Student: The target is the energy transducer TonB from Sphingomonas.

Target sequence: MPPMMVMLVSLAGGALQVQPSPPSQGVAISPPKPAMRQGGSIGKSAYPAEALKRRQDGTTTLTVHVSSKGKVTTCSITETSGSTSLDDASCAFVRSVRFDPARDENGRAVEGDARFPMTWRLPKD

Starting minibinder: MKKIKYEDLTEDEFYEIGKEILKDLDEDPDDYSMLLEFPIDEEGTILVFMFLEKKTGNEINVIKRLN

A model of the two together, with the target as the first chain:
């Protein structure tokens, strides 16, 4: 029987999935948010061609992890739209967006998660 | 006074907000499709709307504060 300690010392890339609740490290009181810019687009999006052909629409709910530098490091689909194309496009969109990072009570940038419901609508004629 | 939030809106309400945004920009809503909307704040009171101009394929996006 392999010792449970072997699982705990196997920290390659996956150590975070079995760790206890993260320690309080400048507790975030505001989540990461897309950066609002004067005179600029917030991100780039196009309705996926495959979803248009199949007449697919819906809401992708995703969770992103954003570093203290405002970079999206992980995008997960927490609720599918029912369309893989739309779900993939939703993650591609948020990766193209510049974020303001999460902030602690002192205004310092910290890493954090944000949840976004993103609703895709078929173009009307 | 009740705050209007993204999670409280119906599909028809999103469509009507999108039309009003376009009218406020002096655009004809019939020339555009609304492609995408999502909240950008924790409470869901500030939204991004993205539109496609049908004839050109040009996209515009607008930040809309619900309250």
């Amino acid at each position: 029987m392999p010792p449970m300690m072997v699982m705990l010392v196997s920290l390659a890339g996956g150590a975070l999935q079995v760790q206890p609740s993260p320690p309080s490290q400048g507790v975030a009181i505001s989540p990461p948010k897309p950066a609002m810019r004067q005179g600029g687009s917030i991100g780039k999006s196009a309705y996926p061609a495959e979803a248009l052909k199949r007449r697919q629409d819906g809401t992708t709910t995703l969770t992103v992890h954003v570093s203290s530098k405002g970079k999206v490091t992980t995008c997960s689909i927490t609720e599918t739209s029912g369309s893989t194309s739309l779900d993939d496009a939703s993650c591609a969109f948020v990766r193209s967006v510049r974020f303001d990072p999460a902030r602690d009570e002192n205004g310092r940038a910290v890493e954090g998660d944000a949840r976004f419901p993103m609703t895709w609508r078929l173009p009307k004629d | 006074m009740k705050k209007i939030k993204y999670e409280d809106l119906t599909e028809d309400e999103f469509y009507e907000i999108g039309k009003e945004i376009l009218k406020d920009l002096d655009e004809d809503p019939d020339d555009y499709s609304m492609l995408l909307e999502f909240p950008i704040d924790e409470e869901g009171t500030i939204l991004v709307f993205m539109f496609l101009e049908k004839k050109t394929g040009n996209e515009i996006n607008v930040i809309k504060r619900l309250n």

All structures and binding effects here are computed predictions, not laboratory measurements.

What happens in the first round, with Leu36→Phe + Ile40→Gly + Glu59→Tyr in the binder?

Tutor: The variant comes out behind the starting design in the prediction. In that design, our template, Leu36 on the first strand rests against the target's Met118 and Trp120, loop residue Ile40 meets the target's Pro34 and Met36, and Glu59 on the third strand grazes the target's Ser45 and Ala46. The variant cannot be placed reliably on TonB, so its contacts are unknown, and this round cannot apportion the blame.

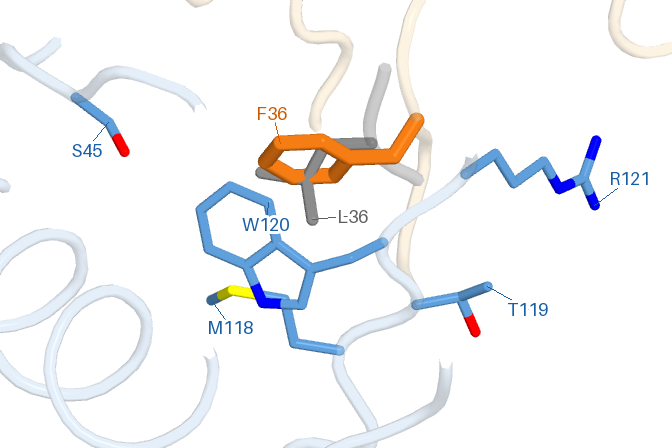
Binder Leu36→Phe near target Met118 and Trp120, with the old side chain gray, the new one orange and the target's residues blue. Each close-up shows one of several predicted models, with close polar atoms joined by dashes; the text goes by what most predictions agree on, which may be fewer bonds.

Student: What about Met34→Phe + Glu42→Asp + Asn61→Arg?

Tutor: This is expected to be a weaker binder. The template's Met34, on the first strand, lies against target Arg121, its loop residue Glu42 touches target Pro31, and its third-strand Asn61 hydrogen-bonds to target Ser41. Two side chains grow and one shortens, which might spoil the fit, but there is no dependable complex to confirm that.

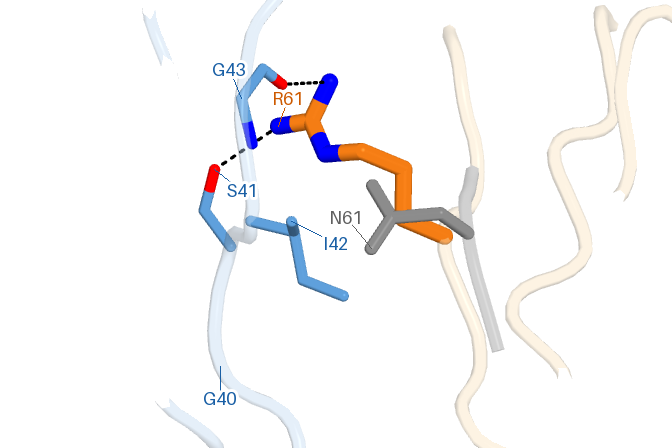
Binder Asn61→Arg beside target Gly40, Ser41, Ile42 and Gly43.

Student: How does Tyr6→Pro + Glu11→Pro fare?

Tutor: It falls behind in the prediction. The binder's Tyr6 reaches from a loop to lean on target Pro117 and hydrogen-bond to target Thr119, while Glu11 in the binder's first helix forms a salt bridge with target Arg121. The variant's position is uncertain, but proline offers neither a hydroxyl nor a charge, and it may also disturb the helix.

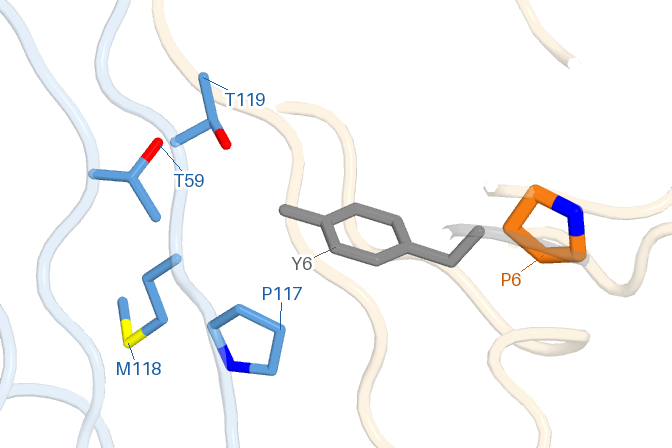
Binder Tyr6→Pro with target Pro117, Met118 and Thr119.

Student: And Tyr6→Pro by itself?

Tutor: That too is expected to bind more weakly, and no clear binding arrangement emerges. The loop substitution is therefore harmful even with the binder's Glu11 intact. The cause could be the missing ring and hydroxyl, or the restriction proline puts on the backbone.

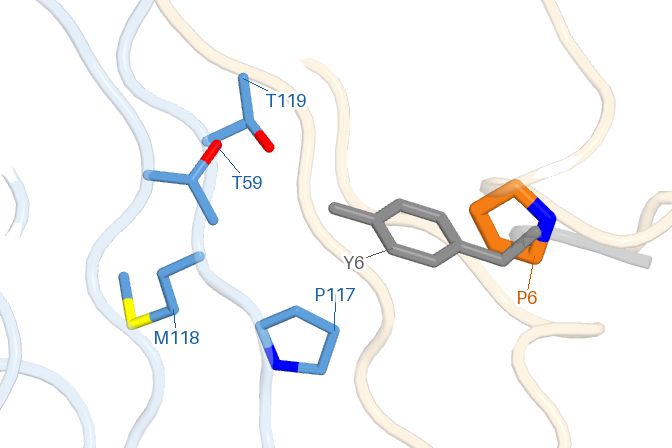
Tyr6→Pro in the binder, near target Thr59, Pro117 and Thr119.

Student: What does Glu37→Pro do?

Tutor: The prediction puts it behind the template. Glu37, on the binder's first strand, makes a backbone-to-backbone hydrogen bond with target Thr119 and a salt bridge with target Arg121. Proline has no amide hydrogen or charge and suits strands poorly, so it plausibly undermines both interactions, although the variant's own contacts are unresolved.

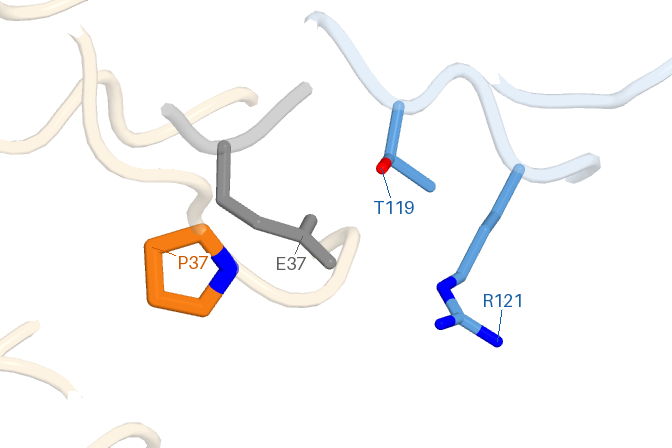
Binder Glu37→Pro opposite target Thr119 and Arg121.

Student: What comes of Glu59→Tyr alone?

Tutor: A weaker binder is expected, with no trustworthy placement on the target. The binder's Glu59 only brushes target Ser45 and Ala46, so lost contacts hardly explain the result. Perhaps a bulky ring is difficult to accommodate there.

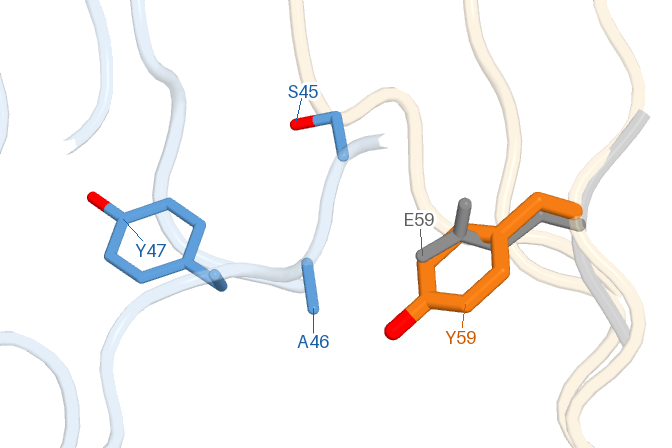
Binder Glu59→Tyr, overlaid on the template's pose, near target Ser45, Ala46 and Tyr47.

Student: How about Leu36→Val?

Tutor: It comes out behind in the prediction. Valine is still hydrophobic and favors strands, but it is shorter than leucine and may fail to reach the target's Met118 and Trp120. That is an inference from the template, since the variant's complex is too uncertain to read.

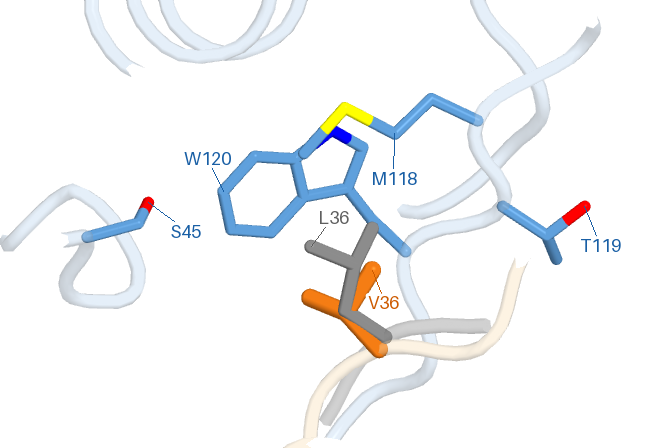
Binder Leu36→Val beside target Met118, Thr119 and Trp120.

Student: Where does Tyr6→Pro + Met34→Asp + Glu37→Phe land?

Tutor: Behind the template in the prediction, without a settled binding mode. The binder gives up the tyrosine that meets target Pro117 and Thr119, along with the methionine and glutamate that engage target Arg121. Because Tyr6→Pro is unfavorable alone, we learn little about the other two substitutions.

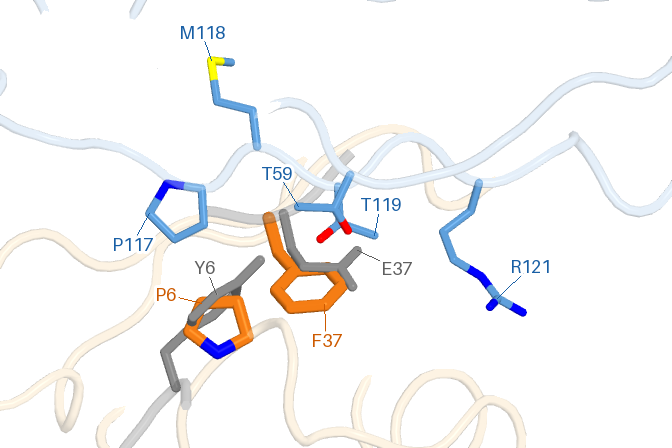
Binder Glu37→Phe and Tyr6→Pro with target Pro117, Thr119 and Arg121.

Student: And Tyr6→Pro + Glu37→Pro?

Tutor: The pair is expected to give a weaker binder, as each does separately. Both original residues hydrogen-bond to target Thr119, so the double substitution probably loosens the hold on that target strand. The new contacts cannot be assigned.

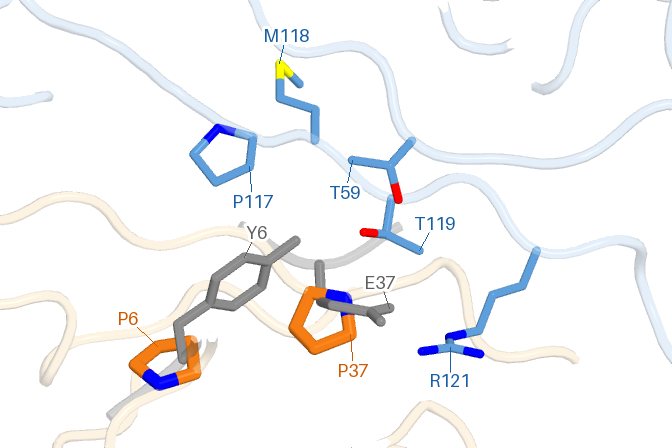
Binder Glu37→Pro and Tyr6→Pro, superimposed on the template's pose, near target Pro117, Thr119 and Arg121.

Student: What happens with Met34→Leu?

Tutor: It comes out ahead in the prediction and becomes the template. Leucine lies against target Arg121 just as methionine does. Elsewhere, binder Leu36 gains contact with target Thr119, and binder Glu59 gains a hydrogen bond to target Ser45. Being less flexible than methionine, leucine may steady the first strand while still offering a nonpolar surface to the arginine's carbon chain.

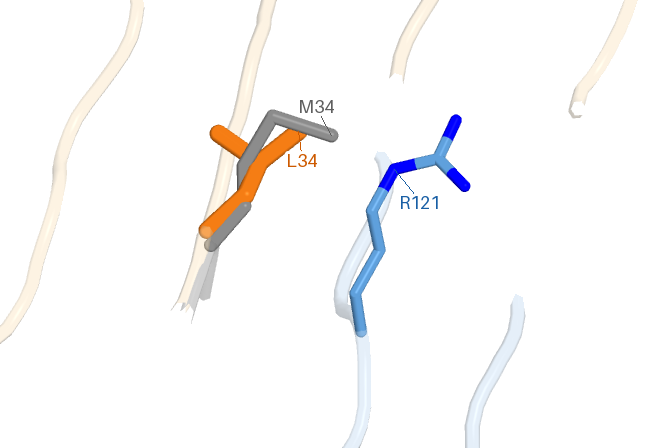
Binder Met34→Leu next to target Arg121.

Student: What about Tyr32→Phe + Val62→Tyr?

Tutor: This variant is expected to be a stronger binder, and both substitutions carry forward. Binder positions 32 and 62, on the first and third strands, make no lasting contact with TonB before or after, so contacts do not explain the gain. An effect on the binder's own fold is possible, from either substitution or both.

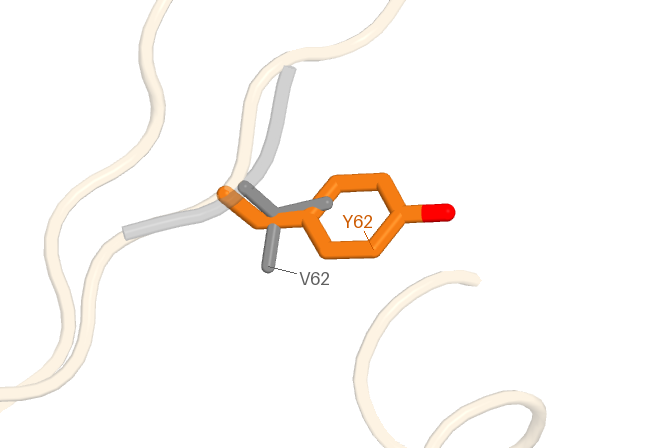
Binder Val62→Tyr, with no target residue near enough to be drawn.

Student: How does Leu36→Ser compare with that template?

Tutor: It comes out far behind in the prediction, with no credible placement. The template's Leu36 nestles against target Met118, Thr119 and Trp120, a largely nonpolar surface that a small, polar serine would cover poorly. Together with the valine result, this suggests that the position needs reach as well as hydrophobicity.

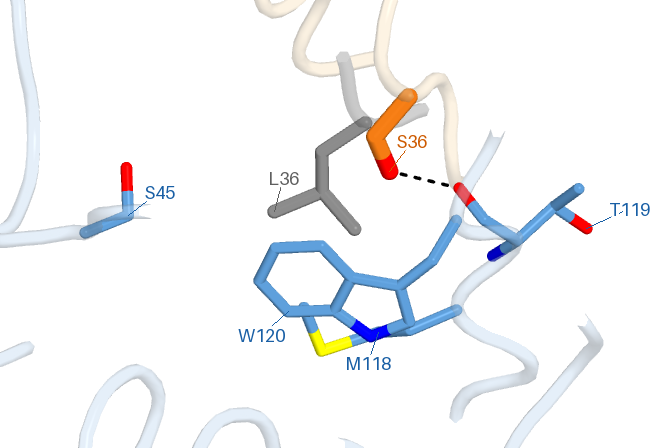
Binder Leu36→Ser facing target Met118, Thr119 and Trp120.

Student: And Tyr6→Val + Leu36→Glu + Leu52→Tyr?

Tutor: A much weaker binder is expected, and its contacts are uncertain. Valine cannot reproduce the hydrogen bond from binder Tyr6 to target Thr119, and glutamate would bring a charge up to target Met118 and Trp120. Leu52, on the binder's second strand, has no persistent target contact in the template. Burying a charge is a plausible cost, but the three effects are not separated.

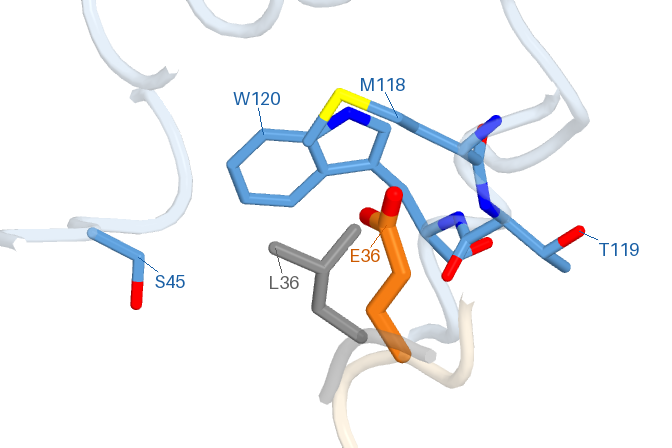
Binder Leu36→Glu, laid over the template's pose, near target Met118 and Trp120.

Student: What does Tyr15→Asp + Phe38→Trp + Glu59→Gln do?

Tutor: It comes out far ahead in the prediction, and all three substitutions enter the template. On the binder's first strand, Phe38 touches target Phe93 and Met118. Tryptophan keeps those partners and extends to the target's Pro34, Val94, Val97 and Phe116, apparently filling a hydrophobic pocket more completely.

In the binder's first helix, position 15 trades tyrosine's contact with target Arg121 for a salt bridge to target Lys124. Binder position 59 gives up its hydrogen bond to target Ser45, and the glutamine lies against target Ala46 and Tyr47, hydrogen-bonding to the latter's backbone. Other contacts shift too: binder Ile46 picks up target Met36, while binder Ser33 loses its hydrogen bond to the backbone of target Lys124. The credit belongs to the combination.

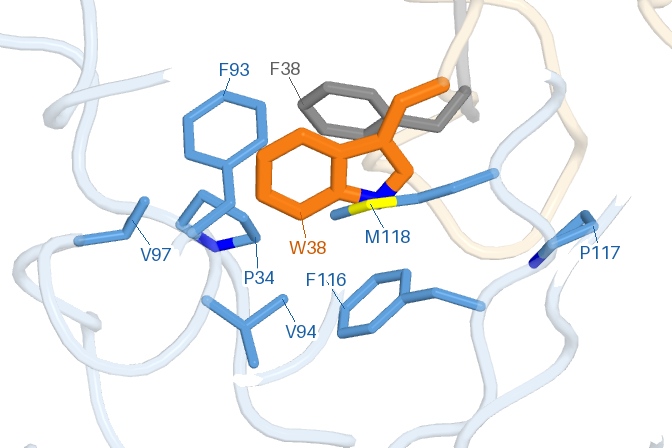
Binder Phe38→Trp among target Pro34, Phe93, Val94, Val97, Phe116 and Met118.

Student: What follows from Trp38→Phe + Lys54→Arg?

Tutor: The result is expected to be a far weaker binder, so the template stays. Phenylalanine touches target Ile42, Phe93 and Met118 but misses the target's Pro34, Val94, Val97 and Phe116. At binder loop position 54, lysine only skims target Asp125, and arginine only skims target Lys124. The smaller ring is thus the likelier cause, though it is not tested alone.

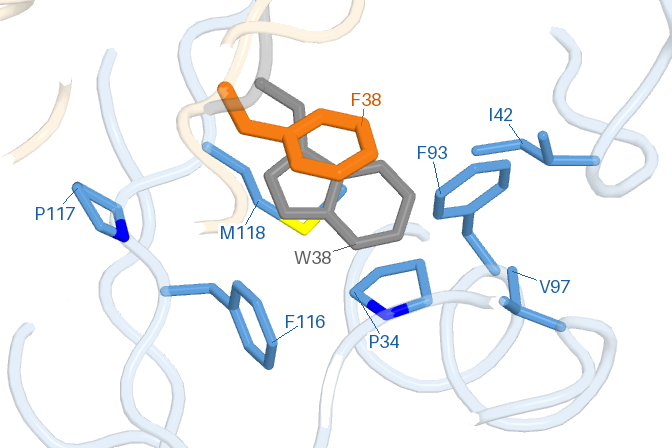
Binder Trp38→Phe amid target Pro34, Ile42, Phe93, Val97, Phe116 and Met118.

Student: How about Asp15→Ala?

Tutor: It comes out about level in the prediction, and the template keeps Asp15. Alanine loses the salt bridge to target Lys124 and makes no regular contact in its place. That bridge seems dispensable, perhaps because water competes well for both charges, so it is unlikely to explain the earlier large gain.

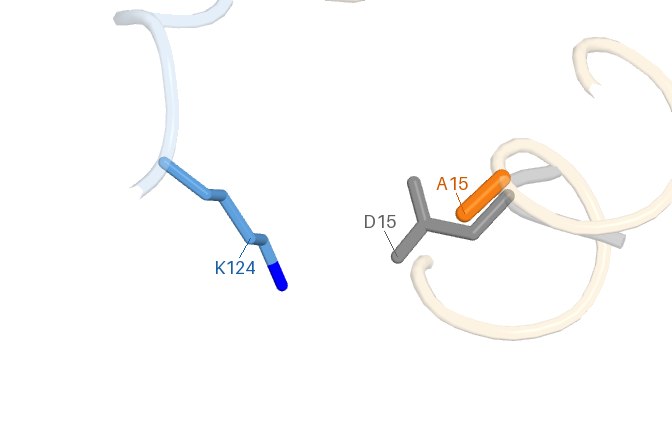
Binder Asp15→Ala near target Lys124.

Student: And Glu11→Asp + Met50→Gln?

Tutor: The prediction leaves this pair far behind. The binder's shorter Asp11 scarcely reaches target Arg121, and the salt bridge disappears. On the binder's second strand, Met50 lies across target Ser45, Ala46, Tyr47 and Trp120, whereas glutamine offers only a hydrogen bond to that serine. The binder's Gln59 and Asn61 also lose their hydrogen bonds to the target backbone. The lost charge pair, the lost nonpolar packing or both could be responsible.

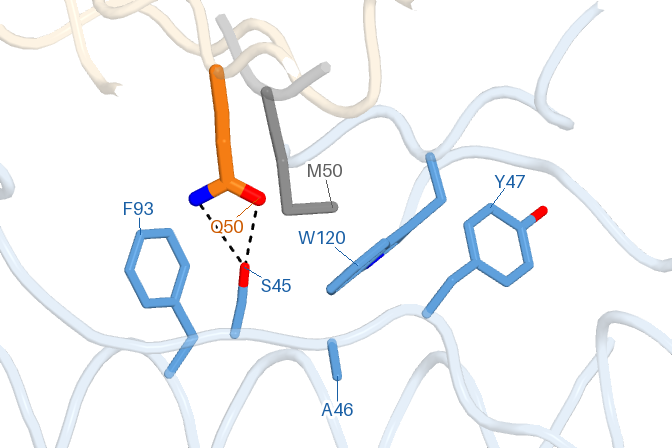
Binder Met50→Gln with target Ser45, Ala46, Tyr47, Phe93 and Trp120.

Student: What is the effect of Asn61→Tyr?

Tutor: It is expected to make a weaker binder. The binder's Asn61 sits against target Ser41 and Ile42, hydrogen-bonding to the isoleucine's backbone and to target Ser45. Tyrosine instead touches target Met36, Arg37, Gly39, Gly40 and Ile42, with hydrogen bonds to the target backbone at Arg37 and Gly40. Meanwhile, binder Ile40 and Ile46 lose hold of target Met36. The ring's wider reach apparently fails to repay the interactions it displaces.

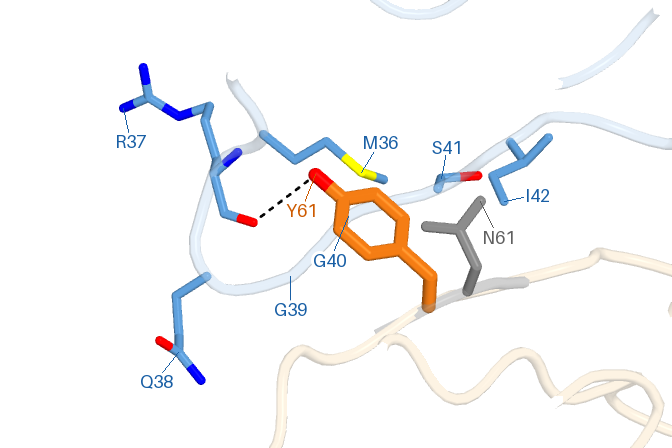
Binder Asn61→Tyr alongside the target stretch from Met36 to Ile42.

Student: What does Glu37→Pro do in the current template?

Tutor: It comes out far behind in the prediction, and again no reliable complex emerges. The binder's Glu37 still pairs with the backbone of target Thr119 and forms a salt bridge with target Arg121. The improvements elsewhere seem unable to compensate for a proline in this strand.

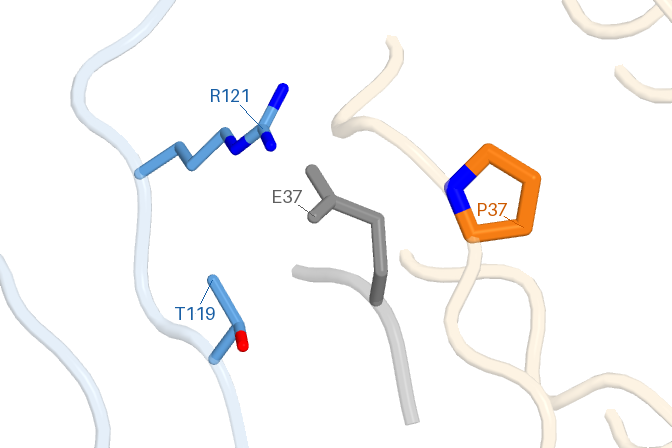
Glu37→Pro in the binder, beside target Thr119 and Arg121.

Student: Which design is best overall?

Tutor: The one carrying Tyr15→Asp + Tyr32→Phe + Met34→Leu + Phe38→Trp + Glu59→Gln + Val62→Tyr. It is expected to be a much stronger binder than the starting design, and its interface is predicted with confidence.

Its sequence: MKKIKYEDLTEDEFDEIGKEILKDLDEDPDDFSLLLEWPIDEEGTILVFMFLEKKTGNQINYIKRLN

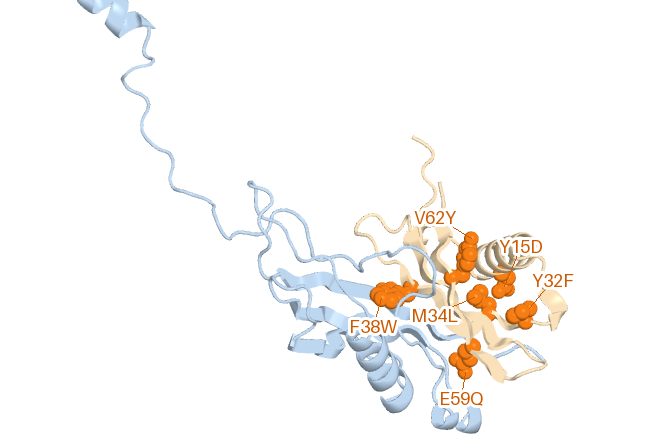
The whole final complex, with the target pale blue, the binder pale orange and the side chains that differ from the start as orange spheres.

Student: So what does this target want from a binder?

Tutor: The predictions favor a binder strand that pairs with the target's strand, through backbone hydrogen bonds from binder Leu35 and Glu37 to target Arg121 and Thr119, respectively. Along the binder strand, they favor leucine at 34, leucine at 36 against target Met118 and Trp120, and probably tryptophan at 38 in the pocket around target Phe93 and Phe116.

Around that core, the preferred design holds target Arg121 with its Glu11 and Glu37, sets its Tyr6 against target Pro117 and Thr119, and covers target Tyr47 and Trp120 with its nonpolar Met50. Its Gln59 and Asn61 supply amide side chains that hydrogen-bond to the target's loop. The binder's Phe32 and Tyr62 help as a pair without steady target contact, while the charge at its position 15 appears optional.

The predictions disfavor proline at binder positions 6 and 37, a smaller side chain at 36, and tyrosine at 59 or 61. Extra bulk appears useful where a hydrophobic pocket has room for it, but touching more of the target does not by itself improve predicted binding.